Designing a minibinder against a DUF1540 domain-containing protein

The target, from Flavobacterium, had this sequence: MKKCPNNDSKNSNEVIGYYNKDGILIYLDSSSKSNLSRNNARLSATCETKECTNWTGKECSIPSKILNNIKNTIIYNSENCIIRDKCRWYYQEGIKICKVCPVIK

The starting binder, 71 residues long, had this one: DEEQYRRLAEFLRYLIREAKEEGNEERYRKISKILRELRRGKGDEEVIEEVLREILKTMTREEWQEFIKFL

Co-folded model of the target and the binder:
Amino acid sequence: MKKCPNNDSKNSNEVIGYYNKDGILIYLDSSSKSNLSRNNARLSATCETKECTNWTGKECSIPSKILNNIKNTIIYNSENCIIRDKCRWYYQEGIKICKVCPVIK
Amino acid sequence: DEEQYRRLAEFLRYLIREAKEEGNEERYRKISKILRELRRGKGDEEVIEEVLREILKTMTREEWQEFIKFL
């Protein structure tokens, strides 16, 4: 089951990182932690597919919209993403969406 | 392209209006400078891309959610 890297609608969200003062996502270390603050956090939850307003009927519309409007010349550090192997956006677009994911809110 | 320019300019004007209504002088000036940079470029794709990079870092989560609807 795939995970959305930007979903705060569930009680069981995972924290994948926190935004710094410049609005750039800083990923957590590789260790899992419980009871993390949700304040200023990027949250992940199960991709809801057809139940999500961003679902096109066959895929999530978000990563392609972003890539069509942001050139691949922007590169941010995303090495420590804890959900990458199950990420809906990574599944659809590969590493290129991860390079800009830190500025997405 | 011309549509991307129009959409980005429209969204920047929206953000400027909100900053002004909130009394956020710093944000008002920052976003106004970005809009002037966009207009100075007159649709140049390199300018559009640079403006997009700057505003993406500046937006709050709520503004980003509205921006996605524009796309």
């Amino acid at each position: 089951m795939k995970k959305c890297p930007n979903n705060d609608s569930k009680n069981s969200n995972e924290v994948i990182g926190y935004y710094n003062k410049d609005g750039i996502l800083i990923y957590l270390d590789s260790s899992s932690k419980s009871n993390l603050s949700r304040n200023n956090a990027r949250l992940s939850a199960t991709c809801e597919t057809k139940e999500c307003t961003n679902w096109t009927g066959k895929e999530c519309s978000i990563p392609s919209k972003i890539l069509n409007n942001i050139k691949n010349t922007i590169i941010y550090n995303s090495e420590n993403c804890i959900i990458r192997d199950k990420c809906r956006w990574y599944y659809q677009e590969g590493i290129k969406i991860c390079k800009v994911c830190p500025v997405i809110k | 392209d011309e549509e991307q320019y129009r959409r980005l300019a429209e969204f920047l004007r929206y953000l400027i209006r909100e900053a002004k209504e909130e009394g956020n002088e710093e944000r008002y000036r920052k976003i106004s400078k970005i809009l002037r940079e966009l207009r100075r470029g007159k649709g140049d794709e390199e300018v559009i891309e640079e403006v997009l990079r700057e505003i993406l870092k500046t937006m709050t989560r709520e503004e980003w959610q509205e921006f996605i609807k524009f796309l």

The site combined a hydrophobic patch, including the target's Ile66, Ile70, Ile74, Val103 and Ile104, with polar residues such as Asn6, Asp8, Lys65, Asn69, Lys71 and the terminal Lys105. The binder met it mainly with its third and fourth helices. All structures and effects described here came from computation, and none was measured experimentally. Each step altered the best design so far, called the incumbent, and was compared with it. Changes always refer to binder residues.

The first step was L56F, in the third helix. Leu56 had packed against the target's Ile70 and Val103 and made a backbone hydrogen bond to Lys105. The change was predicted to be neutral, so leucine stayed. Phenylalanine kept Val103 and the hydrogen bond but lost Ile70, suggesting that the ring could be accommodated without fitting any better.

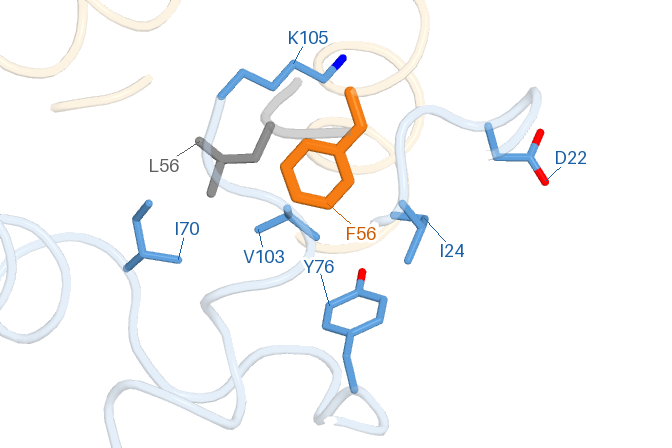
L56F near the target's Ile70, Val103 and Lys105, with the old side chain in gray, the new one in orange and target residues in blue. Dashes in these pictures mark polar contacts in a single prediction; some don't hold up in repeat predictions, and the text doesn't count them.

Next came L71D, at the binder's C-terminus, where leucine had rested on the target's Lys65 and Asn69. This was predicted to destabilize the complex severely and was rejected. No reliable binding arrangement emerged. A nearby lysine might seem to invite an acid, but aspartate may have been costly to strip of water beside the lysine's hydrocarbon stem.

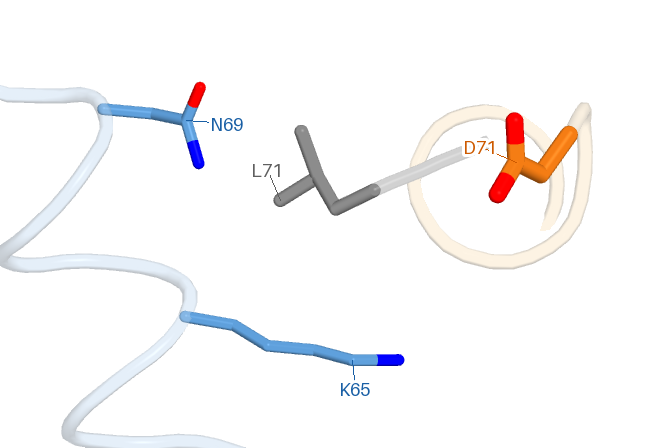
L71D, overlaid on the incumbent's pose, with the target's Lys65 and Asn69.

M59D, W64T and L71W were then made together. Met59, in the loop before the fourth helix, had hydrogen-bonded through its backbone to the target's Lys105. Trp64, in that helix, had covered Ile66, Ile104 and Lys105, while Leu71 had touched Lys65 and Asn69. The trio was predicted to be strongly deleterious and was discarded. The binder could not be placed with confidence. Losing the large ring at position 64 was a plausible cause, though the three effects could not be separated.

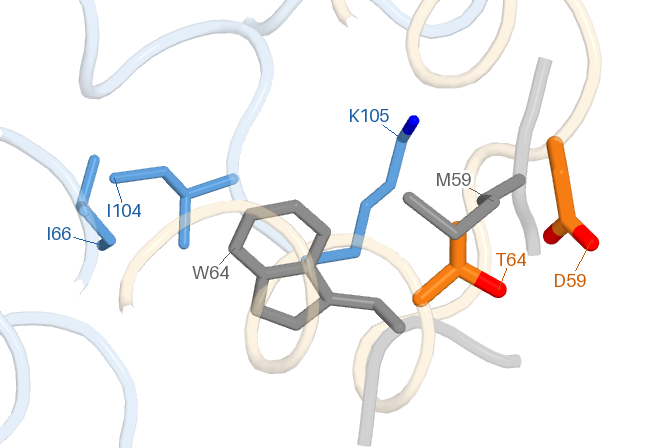
W64T and M59D, overlaid on the incumbent's pose, with the target's Ile66, Ile104 and Lys105.

The following step paired Q4P with E49Q. Gln4, in the first helix, had only grazed the target's Asn69; Glu49, in the third, had packed on Lys71 and hydrogen-bonded to Thr73. The pair was predicted to stabilize the complex and became the incumbent. Pro4 made no lasting contact, whereas Gln49 still lay against Lys71 and now hydrogen-bonded to the target backbone at Asn69 and Lys71. The binder's Lys57 also gained a backbone bond to Lys105. An amide can donate hydrogen bonds to backbone carbonyls, as a carboxylate cannot, which may explain the gain, although E49Q was never tested alone.

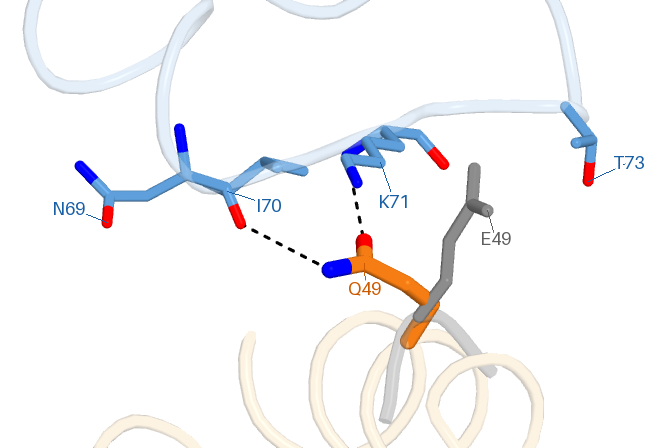
E49Q with the target's Asn69, Ile70, Lys71 and Thr73.

Q49M, R53N and I68A followed. Gln49 had made the bonds just described, Arg53 in the same helix had leaned on the target's Ile74, and Ile68 in the fourth helix had touched Ile62. The predicted effect was highly deleterious, and the incumbent stood. The variant had no trustworthy pose. Removing the amide while shortening two packing side chains probably weakened several parts of the interface at once.

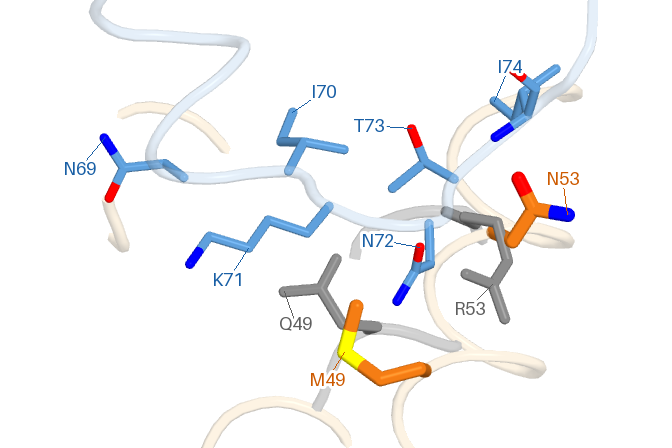
R53N and Q49M with the target's Asn69, Ile70, Lys71 and Ile74.

Another step combined I31M, R53I and W64F. Ile31, in the second helix, had made no persistent target contact. Arg53 had packed on the target's Ile74, and Trp64 on Ile66, Ile104 and Lys105. The set was predicted to be beneficial, and all three changes were carried forward. Met31 likewise made no steady contact, but Ile53 reached Ile70 as well as Ile74, and Phe64 added Ile62 to the tryptophan's partners. Wholly nonpolar side chains plausibly suited this isoleucine-rich surface, though no single change could be credited.

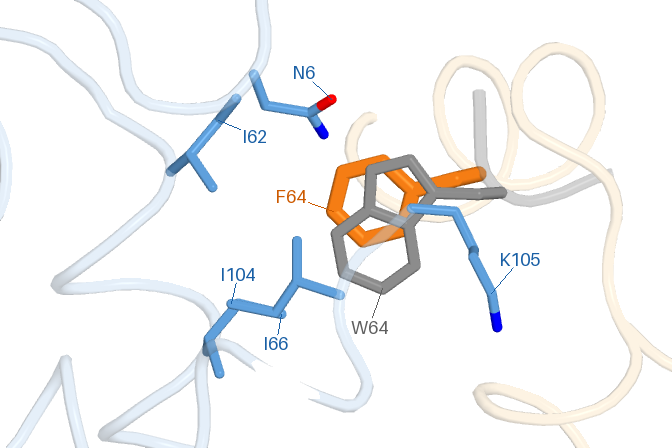
W64F with the target's Ile62, Ile66, Ile104 and Lys105.

K57L and F64L were tried next. Lys57, in the third helix, had lain across the target's Ile24, Tyr76 and Val103, while Phe64 had the contacts just described. Together they were predicted to destabilize the complex and were dropped. Leu57 exchanged Tyr76 for Gly23, and Leu64 retained only Lys105. Leucine at position 64 apparently lacked the breadth to cover the three isoleucines, but K57L may also have contributed.

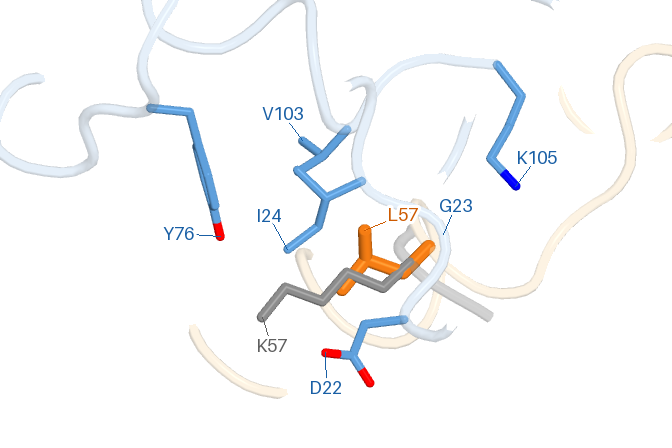
K57L with the target's Gly23, Ile24, Tyr76 and Val103.

Then came E45D with I68F. Glu45, in the third helix, had formed a salt bridge with the target's Lys71. Ile68 had packed on Ile62 and Lys65, with a backbone hydrogen bond to the latter. This pair was predicted to be deleterious and was not kept. Asp45, shorter by one carbon, lost its hold on Lys71. Phe68 preserved the isoleucine's contacts, but the neighbouring Phe64 lost the target's Ile62. Short reach, crowding or both could have been responsible.

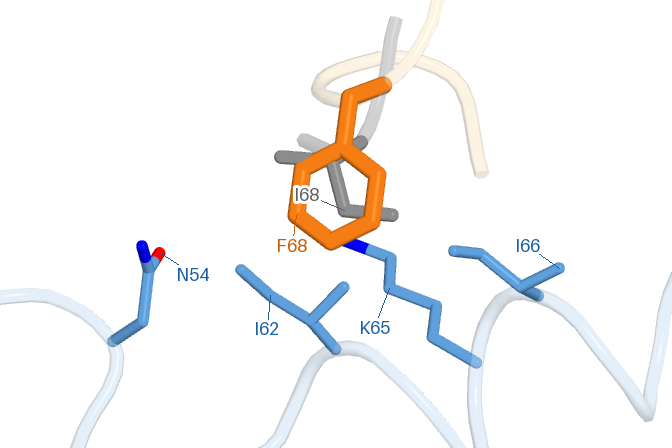
I68F with the target's Asn54, Ile62, Lys65 and Ile66.

R61Y altered a fourth-helix arginine that had packed on the target's Asn6 and Asp8, hydrogen-bonding to the first and forming a salt bridge with the second. The prediction was neutral, and arginine remained. Tyrosine lay against Asn6, Asn7 and Asp8 without those polar bonds, and the binder's Glu62 came near the like charge of Asp8. Broader packing may have offset these costs.

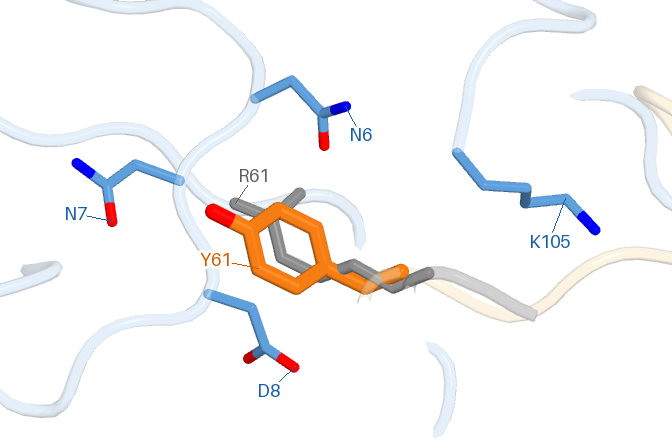
R61Y with the target's Asn6, Asn7 and Asp8.

L56A, T58I and F64A formed the next step. Leu56 had touched the target's Val103 and bonded to Lys105, Thr58 had brushed Lys105, and Phe64 had covered Ile62, Ile66, Ile104 and Lys105. A large destabilization of the complex was predicted, so the set was rejected. No convincing pose was found, probably because the two alanines removed much of the nonpolar surface facing the target.

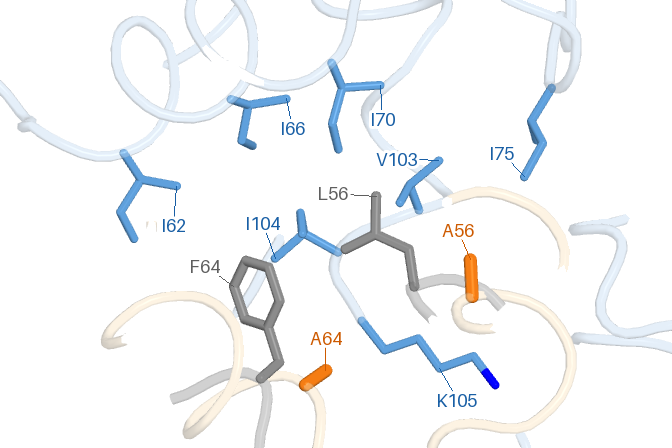
F64A and L56A with the target's Ile62, Ile66, Val103 and Ile104.

I68T put a small polar residue where isoleucine had packed on the target's Ile62 and Lys65. It was predicted to be neutral and was not adopted. Threonine gave up the packing on Lys65 but kept Ile62 and the backbone bond to Lys65. Its similar branched shape seemingly supplied enough contact.

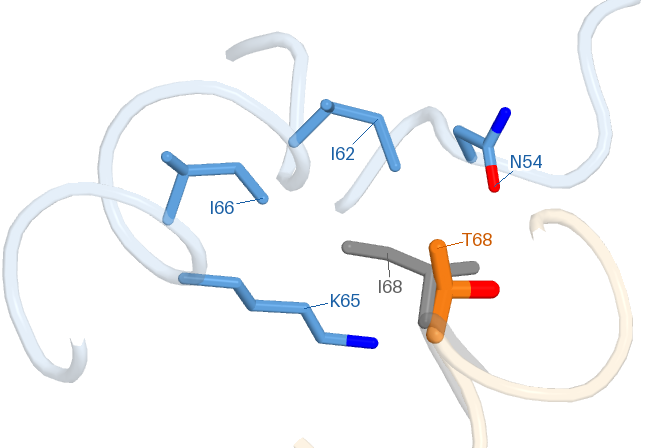
I68T with the target's Ile62, Lys65 and Ile66.

L71R returned to the terminal leucine, which in this incumbent touched only the target's Lys65. This too was predicted to be neutral, leaving leucine in place. Arginine packed on Lys65 and Asn69 and hydrogen-bonded to Asn69. Contacts made by a flexible chain end may simply have been worth little.

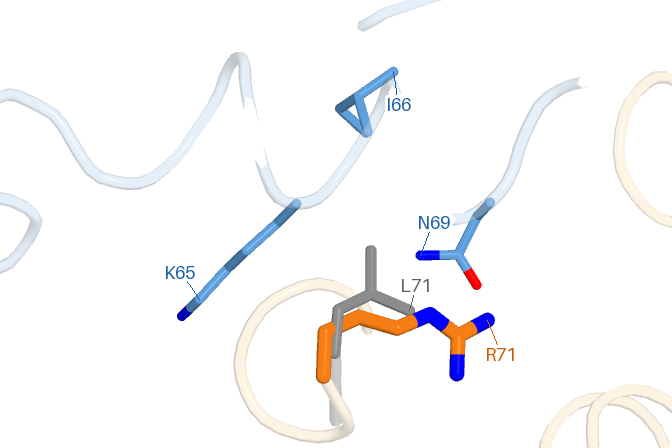
L71R with the target's Lys65, Ile66 and Asn69.

R61E and F64P were made together, replacing the arginine that bonded to the target's Asn6 and Asp8 and the ring that covered its isoleucines. They were predicted to be severely deleterious and were discarded. The model gave no dependable complex. Glutamate would be expected to repel Asp8, and proline both removes the aromatic ring and tends to break helices, so either could have sufficed.

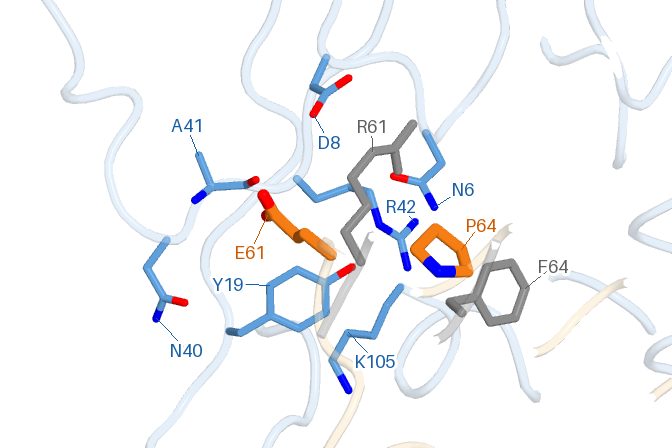
R61E and F64P, overlaid on the incumbent's pose, with the target's Asn6, Asp8 and Lys105.

R61F again replaced the arginine facing the target's Asn6 and Asp8. Its predicted effect was neutral, and the incumbent was retained. Like tyrosine, phenylalanine packed on Asn6, Asn7 and Asp8. The two results suggested that the salt bridge was dispensable when a ring covered this loop.

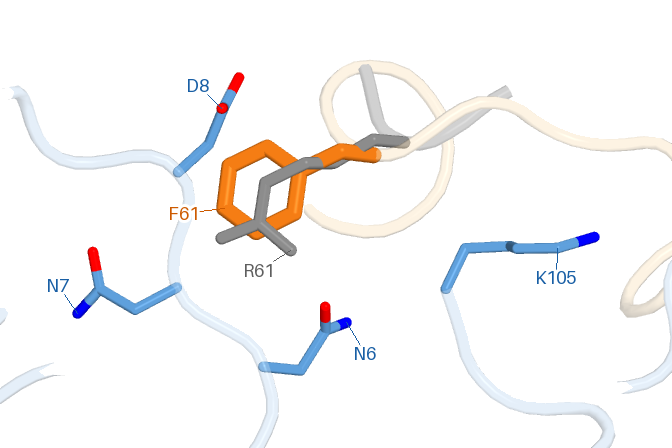
R61F with the target's Asn6, Asn7 and Asp8.

E45D was then combined with F64Y and I68A. Glu45 had paired with the target's Lys71, Phe64 had spanned Ile62, Ile66, Ile104 and Lys105, and Ile68 had met Ile62 and Lys65. The combination was predicted to destabilize the complex greatly and was abandoned. Asp45 and Ala68 made no sustained contact, and Tyr64 held only Ile104 and Lys105. The fourth helix thus lost much of its packing on the target's helix, perhaps through the added hydroxyl, the truncation or both.

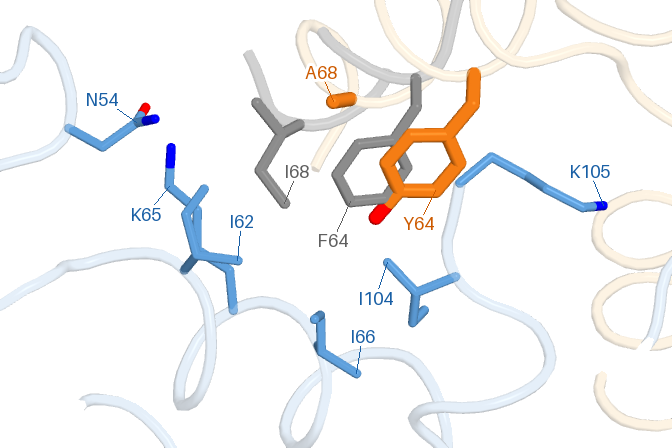
F64Y and I68A with the target's Ile62, Lys65, Ile66 and Ile104.

E46R and L71A came next. Glu46, in the third helix, had also formed a salt bridge with the target's Lys71, and Leu71 had touched Lys65. The pair was predicted to be neutral and was not carried forward. Arg46 made no steady contact, while Ala71 still reached Lys65. Neither that salt bridge nor the leucine's bulk appeared essential.

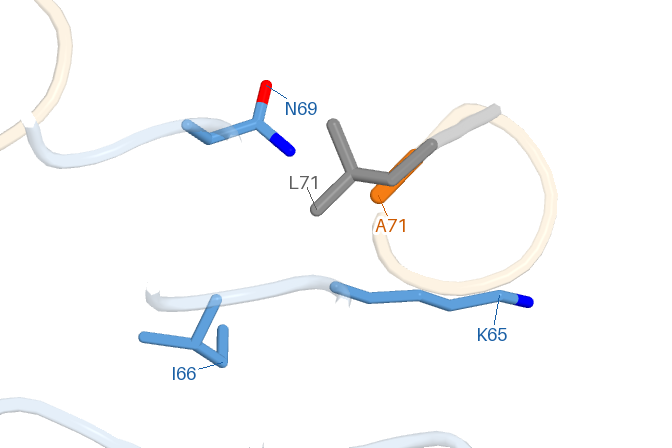
L71A with the target's Lys65, Ile66 and Asn69.

M59I changed the loop methionine, which in this incumbent made only glancing contact with the target's Lys105. It was predicted to be beneficial and was kept. Ile59 formed a backbone hydrogen bond to Lys105, and the binder's Arg7 gained a hydrogen bond to Asn69. The branched side chain may have steadied the loop. The contacts did not fully explain the gain, however, since Met59 had made the same backbone bond in the neutral R61Y variant.

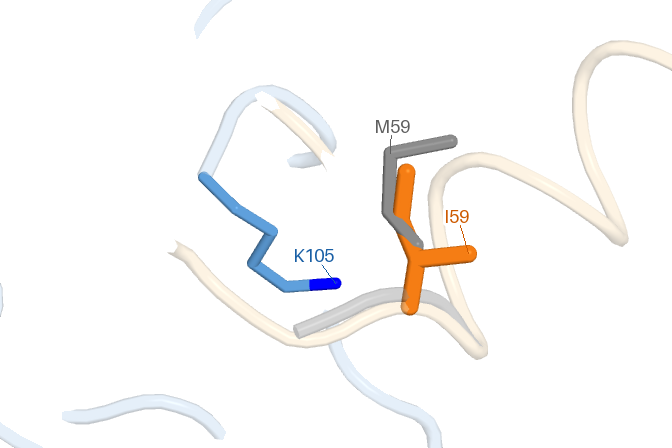
M59I with the target's Lys105.

That variant was the best design overall. It carried Q4P, I31M, E49Q, R53I, M59I and W64F, and was predicted to form a far more stable complex than the starting binder, with a confidently modelled interface.

Its sequence was: DEEPYRRLAEFLRYLIREAKEEGNEERYRKMSKILRELRRGKGDEEVIQEVLIEILKTITREEFQEFIKFL

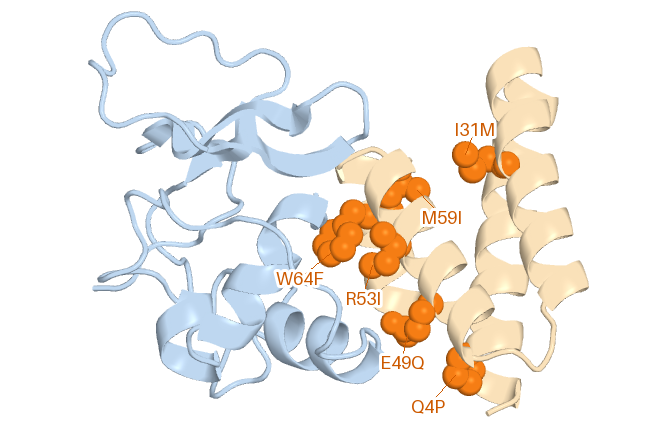
The whole final complex, with the target in pale blue, the binder in pale orange and side chains that differ from the start as orange spheres.

For this target, the predictions favored a nonpolar centre: phenylalanine at binder position 64 over the target's Ile62, Ile66 and Ile104, Leu52 and Ile53 against Ile70, a large hydrophobic residue at 56 on Val103, and isoleucine or threonine at 68 beside Ile62. Around it they favored glutamine at 49 for the target backbone at Asn69 and Lys71, glutamate at 45 to reach Lys71, the long Lys57 across Ile24 and Tyr76, and isoleucine at 59, with the backbone of residues 56, 57 and 59 bonding to Lys105. Position 61 accepted arginine or an aromatic ring, and position 71 accepted leucine, arginine or alanine.

The clearest thing to avoid, by these predictions, was aspartate at 71. Smaller residues, proline or tyrosine at 64, alanine at 56 or 68, aspartate at 45 and glutamate at 61 also appeared only in disfavored designs, but always alongside other changes, so their individual costs remained uncertain.